# Fitting a helical minibinder to a SUKH-3 domain

This site on a SUKH-3 domain containing protein from Actinomycetes poses a problem of mixed chemistry. Its strands and loops present aromatic and aliphatic side chains among charged groups and backbone amides. A binder has to cover the nonpolar surfaces while leaving the polar groups either solvated or paired.

Target sequence: MHEAELFGFLGSSNSRAAGGLPEIEVVAANLKRAGFECHEEGHAFLGQYIGLTVEHPPTLLIAGERIASWTRFEPSAVCTVRDARISRRCATVAGVALMPVGVDSFHLTIYSGSDGRFYAGFDSSVYRYGNSRNDMFSMMKNGVRPSFLGDWAAQ

The starting design is an 80-residue minibinder that meets the site with its first two helices.

Starting sequence: MSEVEFMGRVLKSMIKRVKKLREKIERGEATEEEKKEFLKLFSDFLRNLADLLYKYGFDALSEEQKKAVMEAIELAKKLG

Modelled complex:
Amino acid sequence: MHEAELFGFLGSSNSRAAGGLPEIEVVAANLKRAGFECHEEGHAFLGQYIGLTVEHPPTLLIAGERIASWTRFEPSAVCTVRDARISRRCATVAGVALMPVGVDSFHLTIYSGSDGRFYAGFDSSVYRYGNSRNDMFSMMKNGVRPSFLGDWAAQ
Amino acid sequence: MSEVEFMGRVLKSMIKRVKKLREKIERGEATEEEKKEFLKLFSDFLRNLADLLYKYGFDALSEEQKKAVMEAIELAKKLG
């Protein structure tokens, strides 16, 4: 995705929570306390995008009501000890450290991988969600779903 | 991955978690946050399921997806 297309997409889909953005160091400390493996790629991503909600193409209409897809880069909803344990199991499928950076309208946790790629997961299922930040945002813009990688409960 | 395959996998994972939360609630072991999670997740599951069925039809679903649909319908009847 060209940089101008990225800025256009984020500008048209951008929304932020009322009030100030969460301090990234507080968020990172909370994640570490819960047992997440934090890394520089995820920290840098959150430093730029924390608090952003990206709206992307809707999935379906029912009775005239549009059901929009969205991704919110706010990891506080996924920072429990249970979530950290799940993320470590997801990391064995991904083969890299996974740091949560958000959630989406499908209830997937969005992860920054220590390899600069992006991943998603819910329960034991793990997905690849782009090979870079720009690739992930391009997939969101175009309604392209994450690719299945594996299920750690089936191991 | 096609959208039907993706949505089917997501819905299967969601109903699995919904059923576990319901069991905790029935045993009186659920926290207030788990009760809120149950209501939110089940509501969103039903909405996403209805959207999938409307777009593709019941007969287009895999047998696993059909099973998840029937389980969700039965759960909704008990909660209704």

All structures and effects described here are computed, and none has been confirmed by experiment. Each trial modifies the best design so far, called the template, and its substitutions are carried forward only if they improve on it.

## Trial 1: M7F

The M7F substitution in helix 1 is predicted to weaken binding. Like the methionine, the new ring lies against the target's Phe106. However, binder Phe6 loses its own contact with Phe106, while binder Met14 gains one with target Phe122. The stiffer, bulkier side chain may compete with its neighbour for the same surface.

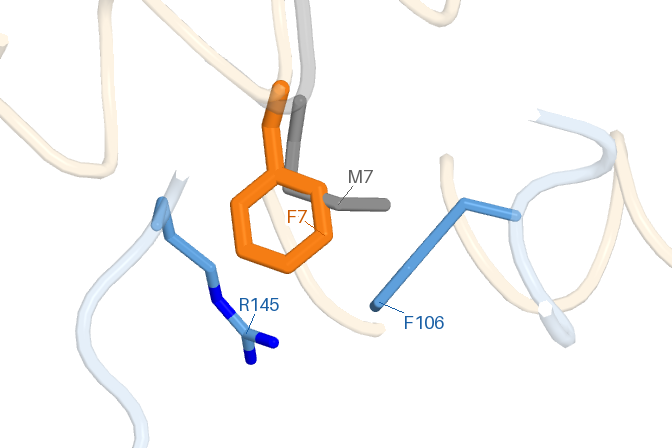
M7F with target Phe106 and Arg145, showing the old side chain in gray, the new one in orange and target residues in blue. The close-ups each come from a single predicted structure, whose polar contacts are dashed; only those that persist from model to model count as bonds in the text.

## Trial 2: S13W

With S13W, further along helix 1, the modelled interface deteriorates sharply. Binder Ser13 rests against the target's Phe122, whereas the tryptophan variant cannot be placed reliably on the target. There may be too little room for an indole, though no new contacts are available to confirm this.

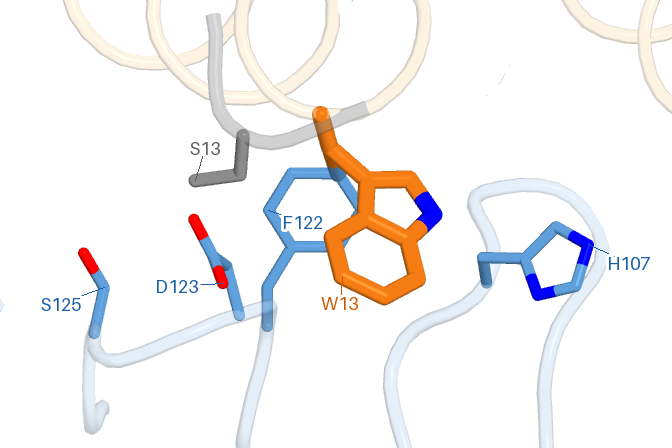
S13W with target His107, Phe122, Asp123 and Ser125.

## Trial 3: D51T

D51T, in helix 2, is predicted to strengthen binding greatly, and this variant becomes the template. Both side chains contact the target's Leu60, but threonine offers it a methyl group and no charge. The likely benefit is that a carboxylate no longer has to shed water beside a nonpolar residue.

The contacts also shift elsewhere. Binder Glu37 forms a salt bridge with target Arg82, and binder Glu3 and Met14 reach target Pro58 and Phe122, respectively. Salt bridges from binder Glu3 and Lys16 to target Arg145 and Asp123 disappear, as does the contact between binder Arg47 and target Ile67.

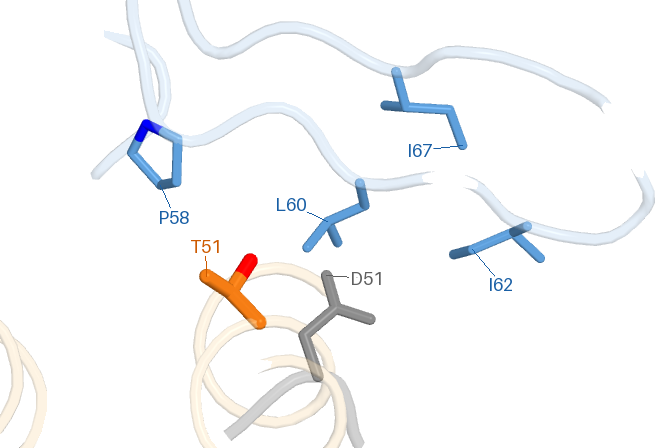
D51T with target Pro58, Leu60, Ile62 and Ile67.

## Trial 4: L41E

The L41E variant is expected to be a much weaker binder. In the template, Leu41 projects from helix 2 onto the target's His107 and Phe122. With glutamate there, no dependable binding mode emerges, plausibly because a charge has replaced the hydrocarbon covering those two rings.

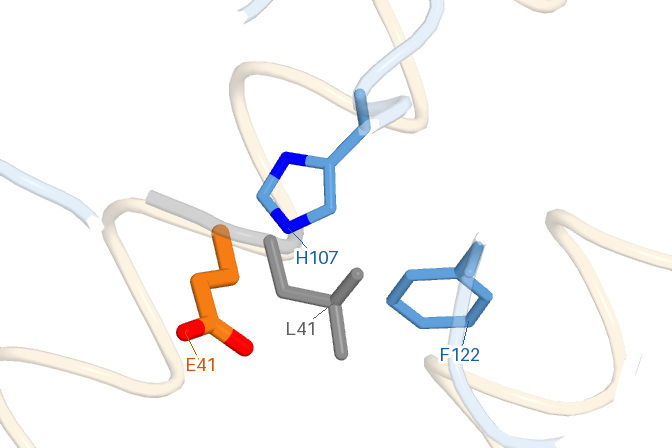
L41E, overlaid on the template's pose, with target His107 and Phe122.

## Trial 5: R9G and M14L

Together, R9G and M14L in helix 1 have a strongly negative predicted effect. Binder Arg9 normally lies against target Tyr127 and Phe148, and binder Met14 against target His107 and Phe122. The variant's position on the target is uncertain. Glycine removes a packing side chain and tends to destabilize helices, while leucine branches where methionine is slender, so either could be responsible.

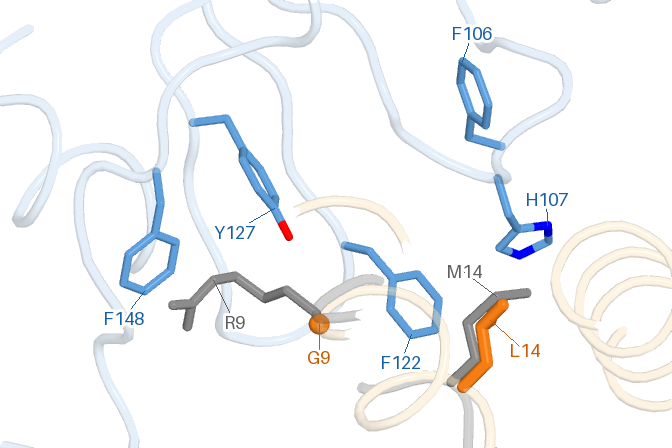
R9G and M14L, overlaid on the template's pose, with target His107, Phe122, Tyr127 and Phe148.

## Trial 6: F6H

With F6H, the design is predicted to bind far worse. Phe6, on binder helix 1, nestles among the target's Phe106, Leu108, Tyr127, Arg145 and Pro146. Histidine keeps a flat ring but yields no convincing complex, suggesting that it is too small or too polar for this largely hydrophobic cluster.

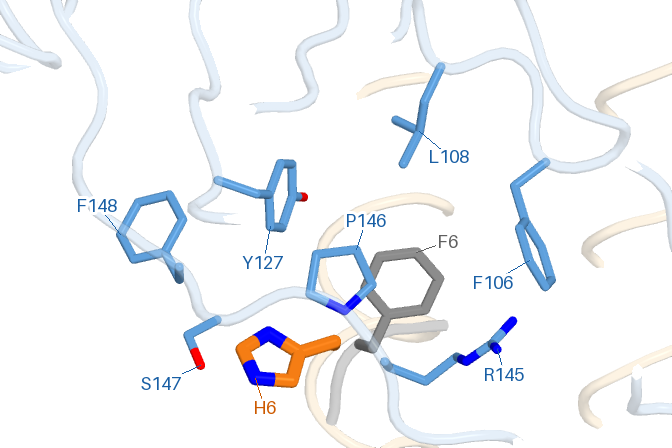
F6H, overlaid on the template's pose, with target Phe106, Leu108, Tyr127, Arg145 and Pro146.

## Trial 7: F6L

F6L is predicted to weaken binding severely. Leucine preserves the nonpolar character that binder Phe6 brings to the target cluster around Leu108 and Tyr127, yet the binder again lacks a well-defined placement. Hydrophobicity alone thus seems insufficient, and the size and shape of the phenyl ring probably matter too.

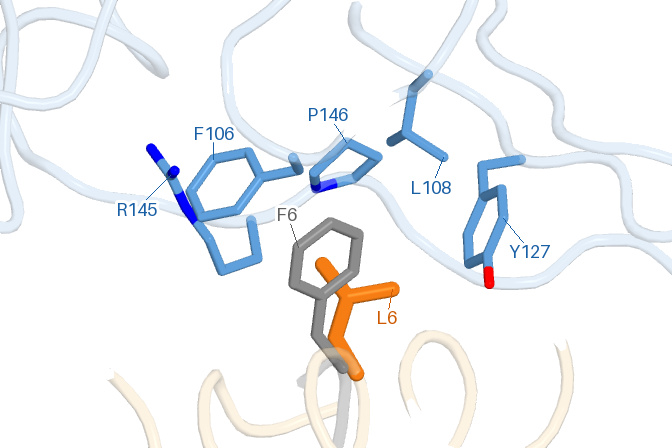
F6L, overlaid on the template's pose, with target Phe106, Leu108, Tyr127, Arg145 and Pro146.

## Trial 8: R47I and Y54K

When R47I and Y54K are combined in helix 2, the modelled interface deteriorates. Binder Arg47 contacts target Ser105 in the template, while isoleucine only grazes target Ile67. Lysine retains the tyrosine's packing with target Leu60 and Ile62 and its hydrogen bond to the backbone of target Leu61, but no longer packs against Leu61.

The binder also loses the three contacts gained with D51T, although others form, including the salt bridge from its Glu3 to target Arg145. The cost cannot be assigned to either substitution alone.

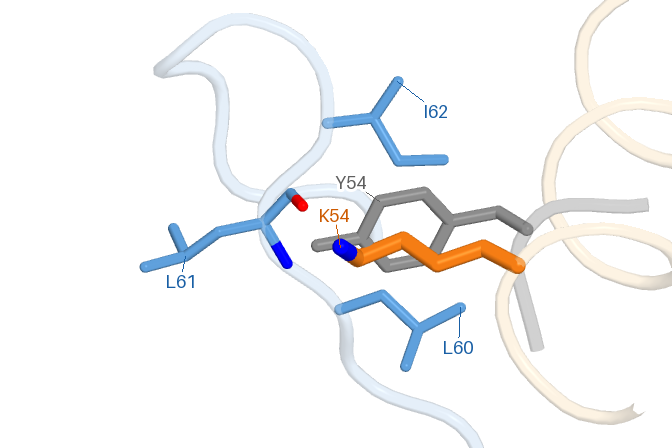
Y54K with target Leu60, Leu61 and Ile62.

## Trial 9: F6M and R9G

Pairing F6M with R9G is expected to give a far weaker binder. In the template, these residues sit about a turn apart on helix 1 and both contact target Tyr127. The variant has no trustworthy docked arrangement. Losing the phenyl ring would fit the earlier results at position 6, but the glycine may contribute as well.

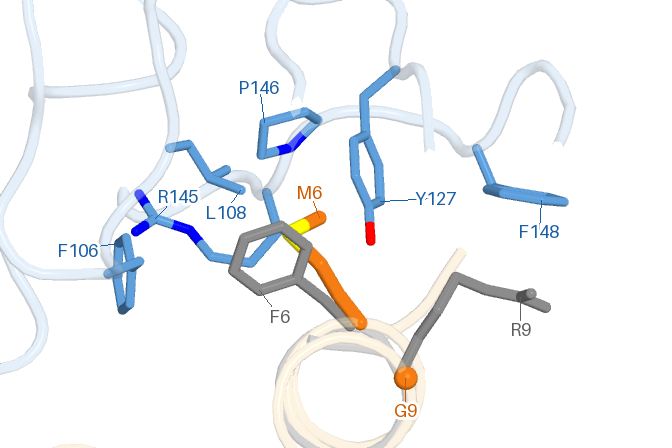
F6M and R9G, overlaid on the template's pose, with target Phe106, Leu108, Tyr127 and Phe148.

## Trial 10: K40E and N48A

For K40E with N48A, both in helix 2, the predicted effect is large and negative. Binder Lys40 leans on target His107, which glutamate scarcely reaches. Binder Asn48 packs against target Phe106 and hydrogen bonds to its backbone, whereas alanine loses the bond and most of the contact.

Binder Phe6 and Met14 also let go of Phe106 and His107, respectively, although binder Met14 and Arg47 now touch Phe106. A poorer fit along this target segment is a reasonable explanation, with each substitution's share unknown.

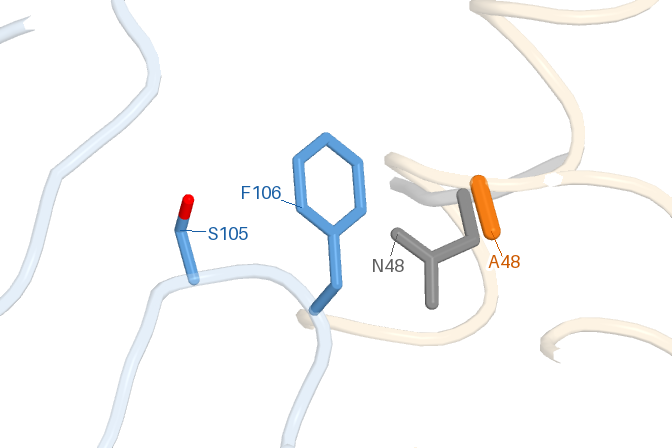
N48A with target Ser105 and Phe106.

## Trial 11: S13D and T51F

The variant carrying S13D and T51F is predicted to bind better, and it becomes the template. On helix 1, aspartate keeps the serine's contact with target Phe122 and its hydrogen bond to target Ser125. On helix 2, phenylalanine keeps the contact with target Leu60 and extends to target Pro58. Broader nonpolar coverage could explain the gain, but the two substitutions are not tested separately against the previous template.

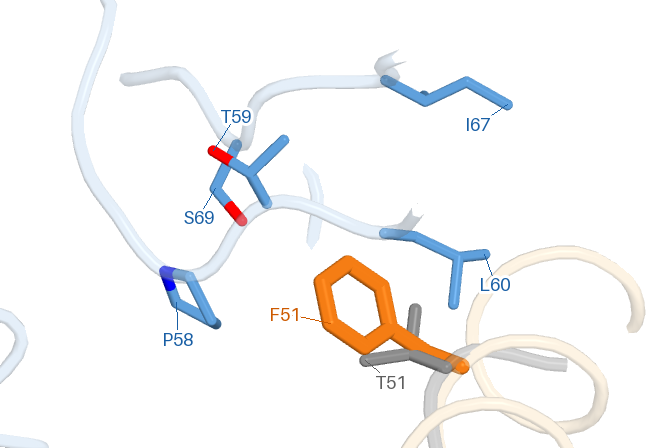
T51F with target Pro58, Thr59, Leu60, Ile67 and Ser69.

## Trial 12: R47I

On its own, R47I is predicted to weaken binding greatly. In this template, binder Arg47 hydrogen bonds to the backbone of target Ala68, while isoleucine finds no stable partner. The binder's Glu3, Met14 and Glu37 also lose their respective contacts with target Pro58, Phe122 and Arg82. New contacts with target Leu60, Ser105 and Phe106 do not compensate, so the arginine may help set how the whole binder sits.

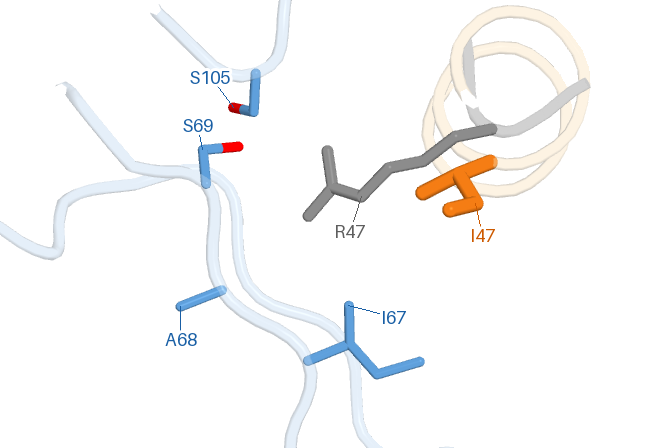
R47I with target Ile67, Ala68, Ser69 and Ser105.

## Trial 13: S43A and R47I

With S43A and R47I together, the modelled interface deteriorates sharply. Position 43 on helix 2 makes no persistent target contact as either serine or alanine. Binder Ile47 merely brushes target Ile67, the bond to target Ala68 is gone, and the same three distant contacts are lost. Since R47I alone has a large effect, it is probably enough to explain this one.

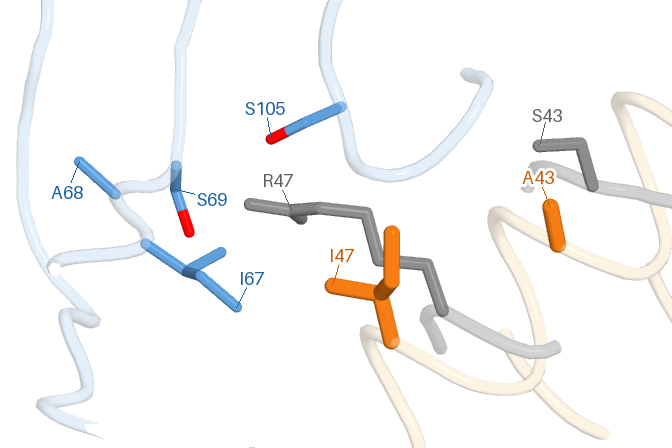
S43A and R47I with target Ile67, Ala68, Ser69 and Ser105.

## Trial 14: F51D

F51D, which restores the starting residue, has a strongly negative predicted effect. The phenyl ring covers target Pro58 and Leu60, whereas aspartate hardly reaches Leu60. Binder Glu3 regains its salt bridge with target Arg145, but the three contacts gained with D51T vanish. This supports the inference that the patch disfavors a carboxylate, though it does not rank phenylalanine against threonine.

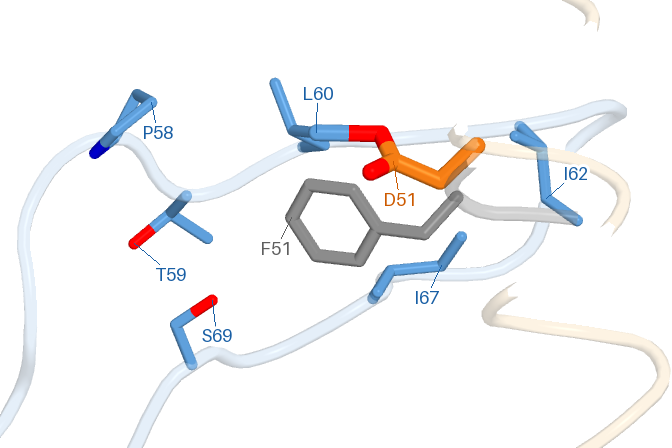
F51D with target Pro58, Leu60, Ile62 and Ile67.

## Trial 15: E3W

E3W, near the start of helix 1, is expected to make a weaker binder. Tryptophan contacts target Pro58 and Arg145, just as glutamate does. Binder Phe51 even gains a contact with target Ile67, and binder Tyr54 engages target Leu60 and the Leu61 backbone. These contacts do not explain the result. One possibility is the loss of a negative charge near Arg145.

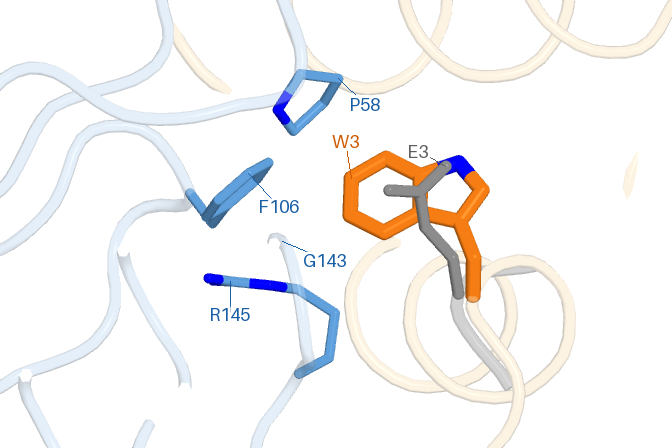
E3W with target Pro58, Phe106, Gly143 and Arg145.

## Trial 16: R47L

The R47L variant is predicted to bind worse. Leucine only skims target Ile67, and its side chain cannot hydrogen bond to target Ala68. The surrounding contacts shift as they do with R47I alone. The penalty is smaller than for isoleucine, perhaps because leucine suits a helix better, but neither supplies the arginine's long polar reach.

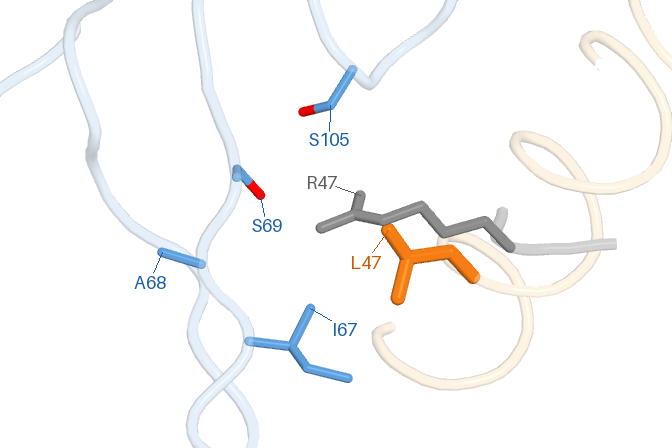
R47L with target Ile67, Ala68, Ser69 and Ser105.

## The final design and what this target wants

The best design comes from trial 11. It differs from the start by S13D and D51F, is predicted to bind far better, and has a confidently modelled interface.

Final sequence: MSEVEFMGRVLKDMIKRVKKLREKIERGEATEEEKKEFLKLFSDFLRNLAFLLYKYGFDALSEEQKKAVMEAIELAKKLG

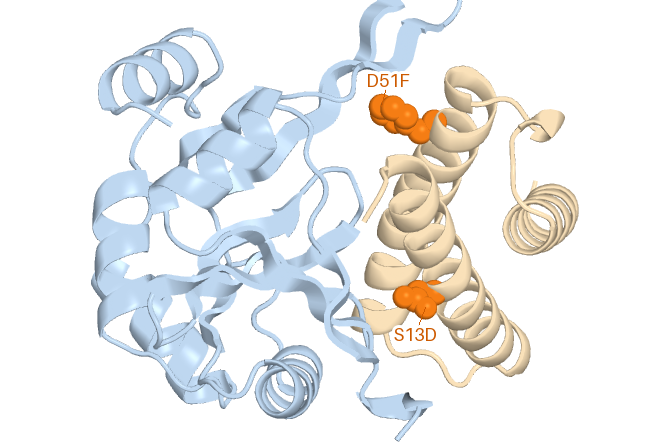
The final complex, with the target in pale blue, the binder in pale orange and the S13D and D51F side chains as orange spheres.

On binder helix 1, the predictions favor phenylalanine at position 6, set among target Phe106, Leu108 and Tyr127. They prefer methionine to phenylalanine at position 7, and glutamate to tryptophan at position 3. Position 13 suits a small polar side chain, serine or aspartate, that can hydrogen bond to target Ser125.

On helix 2, they favor leucine at position 41 against target His107 and Phe122, and arginine at position 47 reaching the target backbone at Ala68. Position 51 does best with an uncharged side chain beside target Leu60, and the final phenylalanine also covers target Pro58. Binder Arg9, Met14, Lys40, Asn48 and Tyr54 are sensible to retain, although each is changed only as part of a pair.

The predictions argue against a carboxylate at binder position 41 or 51, tryptophan at 13, histidine or leucine at 6, and a branched aliphatic residue at 47. Added hydrophobic bulk appears to suit this site only where it fits a nonpolar surface without displacing a useful polar group.